# Nanobody substitutions against a DM2 domain-containing protein

The target was a DM2 domain-containing protein from a candidate division WOR-3 bacterium, possibly a single domain of it. The site was mostly helical, with aromatic and aliphatic side chains flanked by basic ones. The binder was a 118-residue nanobody.

Target sequence: MPRGQALMNRTVKLTEAMQPVFGPGKTIKVRDINKKLWAYIKKHKLMSGEGPLMKRTIKLTPELQALMGKKVSVKVGEMMKLLWKYINANKLF

Starting nanobody: QVQLVQSGGGLVQAGGSLRLSCAASVRDYILYYMGWYRQAPGKQRELVADILSAGYTYYADSGKGRFTISRDNAKNTVYLQMNRLKPEDTAVYYCHAALEGPEDKEAWGQGTQVTVSS

Folding the sequences together gives this model.
């Protein structure tokens, strides 16, 4: 591992399924995953509900279902966990 | 705004142990990233260890084998267990966090002094 390199500055490989959400490149920095994911959520107006963020709901587009599972929606508090499960299963980090 | 509150520093003799804590005062955010950095007088701030909410960890060589980072997601708290401390571990330790959510927010803790006497 590179000395002193924070996890946030390391890269994740992008599959073709990830590109509609995270962009057309072959990799993305860890720190940019949250930025790109929430940009996609905002662009497609996928968040609903009021009150605490963790209890709000994200509607899953077909593109998000490819990464997070075939569900109509997920809680915000579970979203990143599901994405990283996909990343781990495909050995992208 | 996110506030990170650190605790657990202090003075310890070489060979001793300290546990640093960093708690986030947020209820609406998930801590995507938390890391521990340190800065000795006249030196640049350097990474010590960090952790992702997904469970990945990294340890800089300076503390590898002696330091353990962990987190409690329910409490939005990260810990750094520092064992077999050496005088060269003397520094101000800072926690750093980046939040999940629609706003791209990062925060730093206030710093806590760790002093290791020979």
């Amino acid at each position: 591992m590179p000395r002193g390199q924070a996890l946030m500055n390391r890269t994740v490989k992008l599959t073709e399924a990830m590109q509609p959400v995270f962009g057309p490149g072959k990799t993305i920095k860890v720190r940019d995953i949250n930025k790109k994911l929430w940009a996609y959520i905002k662009k497609h107006k996928l968040m609903s509900g009021e009150g605490p963020l963790m209890k709000r709901t994200i509607k899953l587009t077909p593109e998000l279902q490819a990464l997070m599972g075939k569900k109509v929606s997920v809680k915000v508090g579970e979203m990143m966990k599901l994405l990283w499960k996909y990343i781990n299963a495909n050995k992208l980090f | 705004q996110v506030q990170l509150v650190q605790s657990g520093g202090g003075l310890v003799q070489a060979g001793g142990s300290l546990r640093l804590s960093c708690a986030a005062s947020v209820r609406d955010y998930i801590l995507y990233y938390m890391g521990w950095y340190r800065q000795a007088p006249g030196k640049q701030r350097e990474l010590v260890a960090d952790i992702l909410s997904a469970g990945y960890t990294y340890y800089a060589d300076s503390g590898k084998g002696r330091f353990t980072i962990s987190r409690d997601n329910a409490k939005n708290t990260v810990y750094l267990q520092m064992n077999r401390l050496k005088p060269e571990d003397t520094a101000v330790y800072y926690c750093h966090a980046a939040l999940e959510g629609p706003e791209d927010k990062e925060a730093w803790g206030q710093g806590t002094q760790v002093t290791v006497s020979s």

All structures and binding effects here were computed, and none was measured in the laboratory. Numbering runs sequentially along each chain rather than by an antibody scheme. Every substitution was in the binder, and each variant was built on and compared with the working design, the best up to that point.

## L52R+Y56F

The starting nanobody had no reliable placement, so these CDR2 residues had no assignable partners. Placed in it, L52R+Y56F left predicted binding about where it was. R52 lay against target W38 and L53, and F56 against target W38, K42 and M47. These contacts brought no clear advantage, and the pair was dropped.

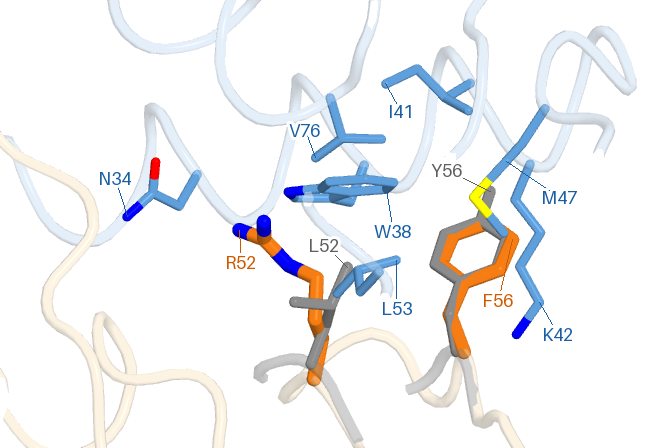
L52R+Y56F near target W38, K42, M47 and L53, with the old binder laid onto the new pose, old side chains gray, new ones orange and target residues blue. These views use one predicted model apiece and draw its polar contacts as dashes; a bond that most other predictions lack is treated as absent in the text.

## I30F

I30, in CDR1, likewise had no defined contacts. Introduced into the starting design, I30F produced essentially no net change in predicted binding. The ring rested on target M8, a reasonable hydrophobic match but apparently too little to matter, and isoleucine stayed.

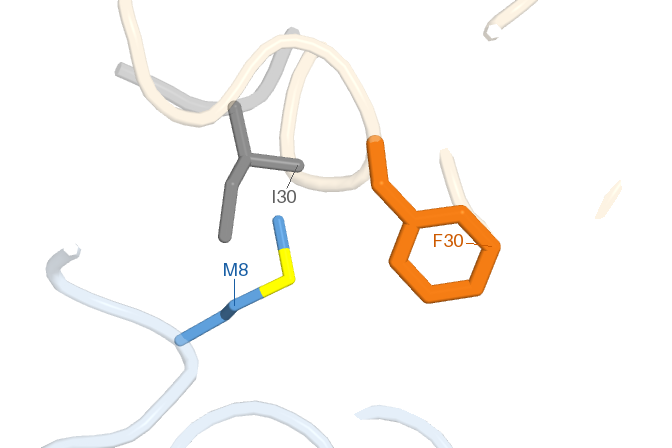
I30F beside target M8, with the old binder laid onto the new pose.

## L31A+Y58N

This pair shortened L31 in CDR1 and Y58 in CDR2, neither of which had known partners. With both in place, the binder was predicted to bind far better, and this became the working design.

N58 hydrogen-bonded to the target's Q5 backbone and to its R10, and lay against its L7. A31 made no lasting contact. A compact amide probably suited this polar edge, though losing the leucine may also have helped, and the two were not separated.

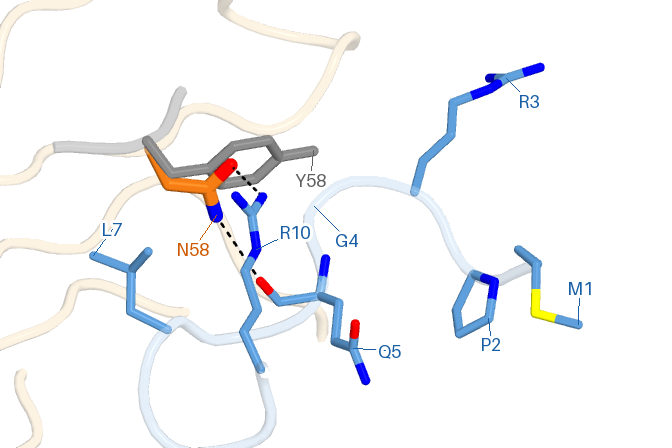
Y58N with target Q5, L7 and R10.

## L52I

In the working design, binder L52 sat among target L7, V30, W84 and F93. Following L52I, the complex showed greatly impaired predicted binding and lost its well-defined pose. Isoleucine is just as hydrophobic but branches nearer the backbone, so shape probably mattered in this cluster. Leucine stayed.

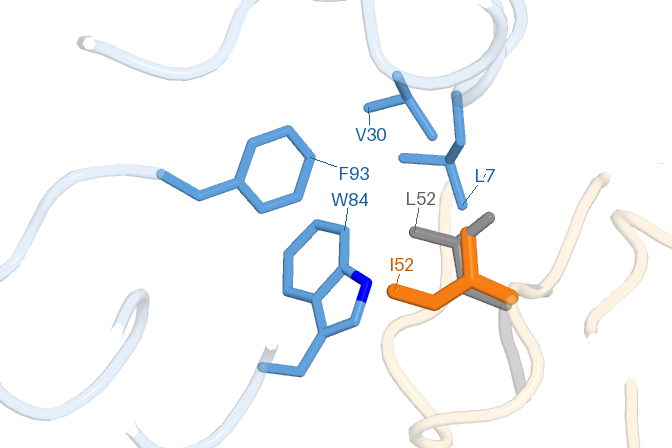
L52I laid onto the earlier pose, with target L7, V30, W84 and F93.

## A54Y

Binder A54, in CDR2, touched target W84. Placed in the working design, A54Y shifted predicted binding sharply for the worse and was discarded. No dependable pose emerged, perhaps because a spot that fitted a methyl group had no room for a ring.

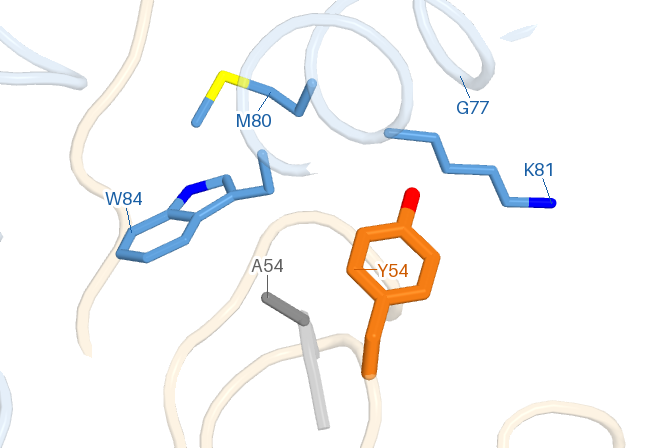
A54Y laid onto the earlier pose, with target G77, M80, K81 and W84.

## L99F+E100T

In CDR3, L99 grazed target N34 and E100 lay along target M80. Introducing L99F+E100T produced a large loss in predicted binding, with an uncertain placement. Phenylalanine may have crowded the loop, or threonine may have lacked the reach to cover the methionine. Neither was kept.

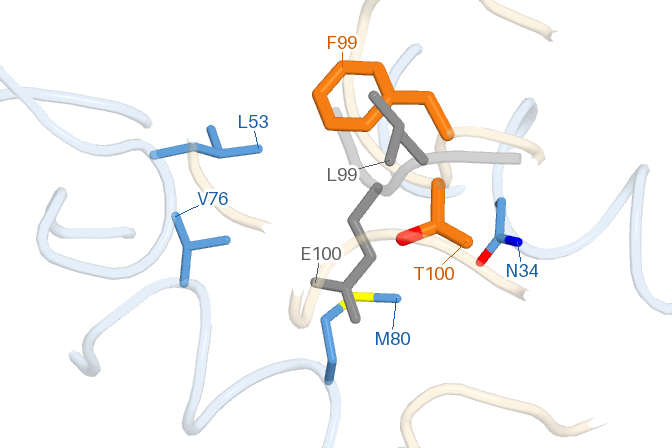
L99F+E100T near target N34, L53, V76 and M80.

## Y33N+E100T

Here the CDR1 residue Y33, which covered target L7 and M8, changed together with E100, the partner of target M80. With Y33N+E100T, the binder was expected to bind worse, and the working design stood.

N33 kept only target M8, while T100 moved to target M8 and K35. Binder D28 gained contact with target L53 and hydrogen bonds to the target backbone at L53 and M54. However, binder Y29 left target L53, binder Y32 left target N34, and the salt bridge from binder E106 to target R31 broke. The interface seemed to have shifted, with the new bonds failing to repay the losses.

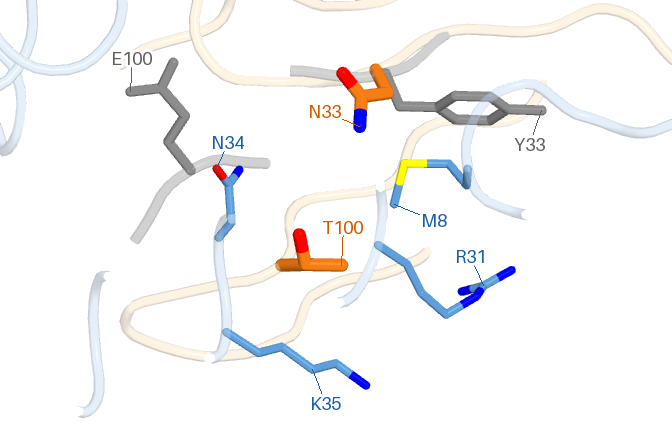
Y33N+E100T near target M8, R31, N34 and K35, with the old binder laid onto the new pose.

## L52Y

This substitution put an aromatic ring in place of the leucine contacting target L7, V30, W84 and F93. Following L52Y, modelled binding was severely impaired, no pose was convincing, and leucine was retained. Taken with L52I, this suggested a close fit that tolerated neither extra bulk nor different branching. The earlier, neutral L52R+Y56F had been made before there was a settled pose to lose.

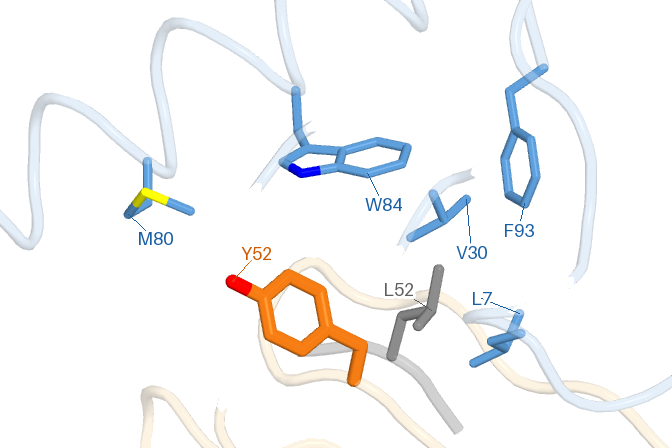
L52Y among target L7, V30, M80, W84 and F93.

## N58V

Binder N58 hydrogen-bonded to target Q5 and R10 and touched target L7. In the working design, N58V shifted predicted binding very unfavorably, leaving the placement unresolved, and was rejected. Valine is similar in size but its side chain cannot hydrogen-bond, which suggested that the amide itself mattered.

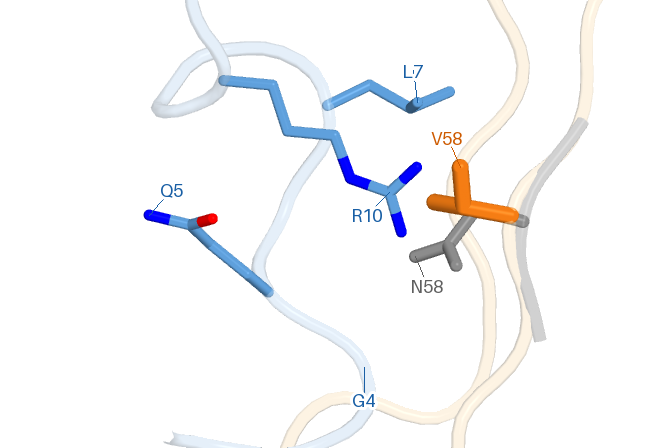
N58V laid onto the earlier pose, with target G4, Q5, L7 and R10.

## Y33M+L99Q

Binder Y33 rested on target L7 and M8, whereas binder L99 only brushed target N34. Introduced together, Y33M+L99Q produced a large predicted loss and were set aside. There was no trustworthy pose to inspect. Flexible methionine may have been a poor stand-in for a flat ring, but glutamine could also have disturbed CDR3.

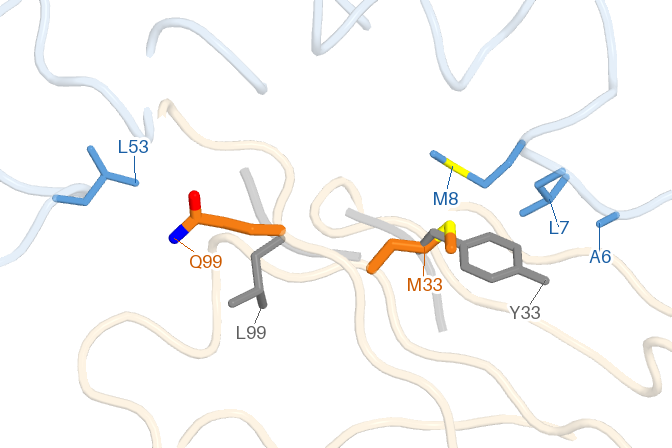
Y33M+L99Q near target A6, L7, M8 and L53.

## D50R

D50, in CDR2, touched target A6 and L7 and hydrogen-bonded to the backbone of that leucine. With D50R in place, the binder was expected to bind far worse, so aspartate stayed. The pose became uncertain, plausibly because a long cationic side chain could not replace a short acceptor so close to the target's main chain.

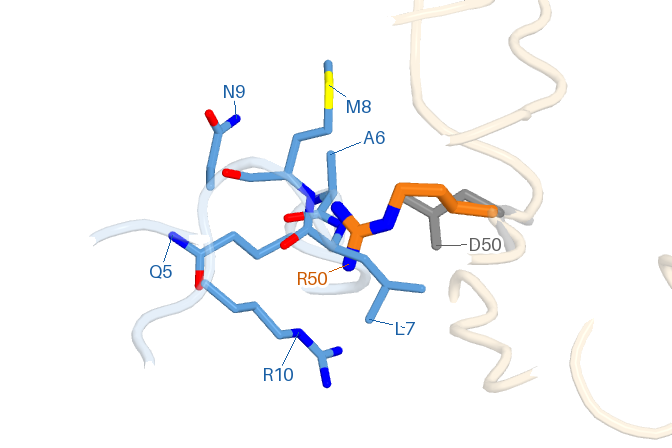
D50R laid onto the earlier pose, with target residues Q5 through R10.

## Y32W+Y33G

Of these neighboring CDR1 tyrosines, Y32 contacted target N34, and Y33 target L7 and M8. Following Y32W+Y33G, the complex showed much poorer predicted binding and no stable placement, and the pair was dropped. Glycine removed a hydrophobic surface and may have loosened the loop, although the larger tryptophan could have contributed.

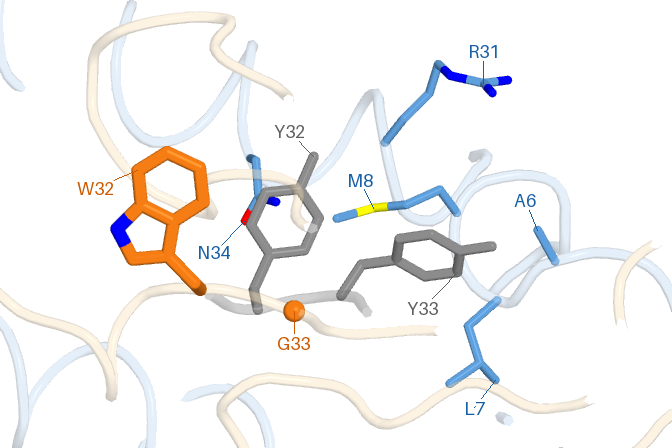
Y32W+Y33G near target L7, M8, R31 and N34.

## Y29F+Y33G

Y29, also in CDR1, leaned on target L53, and Y33 covered target L7 and M8. Placed in the working design, Y29F+Y33G shifted predicted binding steeply downward, without a credible pose, and was not kept. Since Y29F removed only a hydroxyl, glycine was the likelier cause, though it was never tested alone.

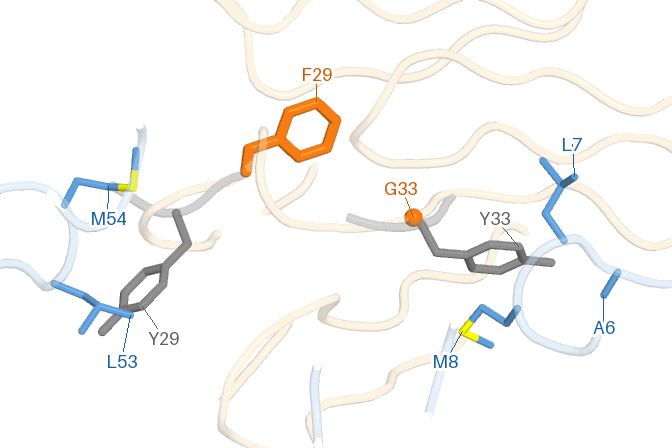
Y29F+Y33G laid onto the earlier pose, with target L7, M8, L53 and M54.

## D50I+G101I

Binder D50 bonded to the target's L7 backbone, while G101 in CDR3 skimmed target N34, W38 and L53. Introducing both isoleucines produced a large loss in computed binding and an ill-defined pose, so neither was adopted. As with D50R, the acceptor was gone, and a branched side chain at 101 may also have strained or crowded the loop.

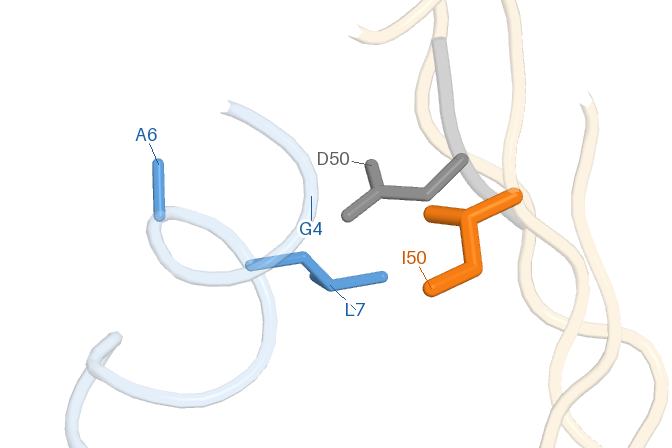
D50I beside target G4, A6 and L7.

## H96Y+D104Q

In CDR3, H96 had marginal contact with target M8, and D104 lay against target K35 in a salt bridge. With H96Y+D104Q, the binder was predicted to bind far worse and could not be placed reliably. Neutral glutamine could not preserve the charge pair, but the bulkier tyrosine may have shared the blame. Both were discarded.

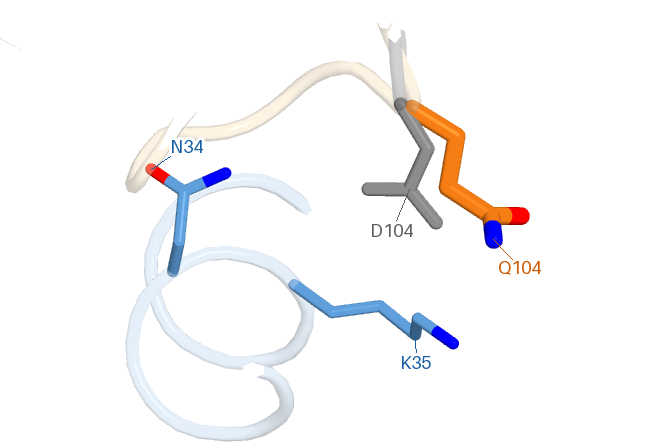
D104Q laid onto the earlier pose, with target N34 and K35.

## Y29D

This substitution replaced the CDR1 tyrosine resting on target L53 with a small acid. Following Y29D, the complex showed greatly improved predicted binding, and this became the working design. D29 made only glancing contact with target L53, so its contacts did not explain the gain. Shedding the ring may have let the loop settle better.

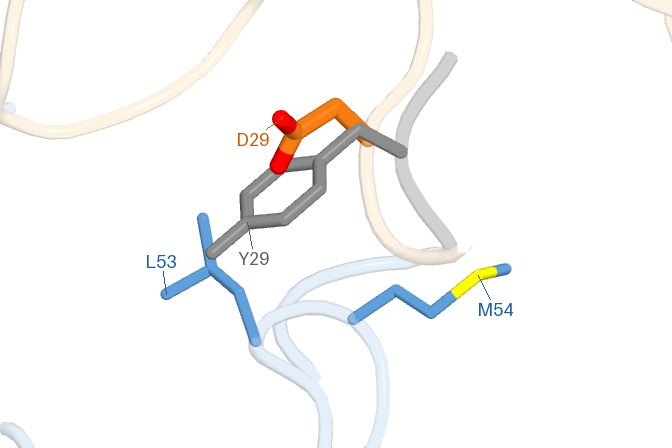
Y29D beside target L53 and M54.

## What this target wants from a binder

The best design carried Y29D+L31A+Y58N. It had a confidently modelled interface and was predicted to bind far better than the start.

Final nanobody: QVQLVQSGGGLVQAGGSLRLSCAASVRDDIAYYMGWYRQAPGKQRELVADILSAGYTNYADSGKGRFTISRDNAKNTVYLQMNRLKPEDTAVYYCHAALEGPEDKEAWGQGTQVTVSS

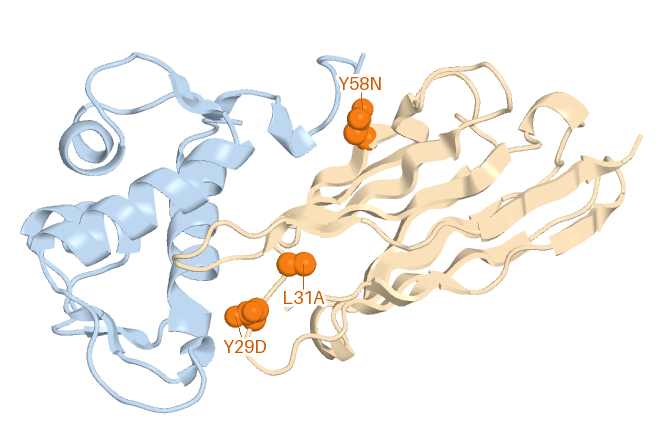
The whole final complex, target pale blue and binder pale orange, with Y29D, L31A and Y58N as orange spheres.

The predictions favored a closely fitted CDR2, where single substitutions gave the clearest evidence. They preferred leucine at 52 among target L7, V30, W84 and F93, and a small residue at 54 against target W84. Short polar side chains suited the target's N-terminal stretch, with binder D50 bonding to its L7 backbone and binder N58 to its Q5 backbone and R10. Binder Y56 added contact with target W84 and F93 and a hydrogen bond to target N88.

In CDR1, the models favored aspartate over tyrosine at 29, and alanine at 31 as part of a pair. Binder Y32 lay against target V30, R31 and N34. Binder Y33 covered target L7 and M8, and every variant replacing it fared worse, though always alongside another substitution.

In CDR3, E100 touched target M80, the G101 backbone bonded to target N34, P102 met target W38 and L53, and E106 formed a salt bridge with target R31. The D104 bridge to target K35 was not among the final contacts, so its importance remained uncertain.

The predictions argued against reshaping position 52, adding bulk at 54, or removing the hydrogen-bonding groups at 50 and 58, and more tentatively against losing the ring at 33 or enlarging G101.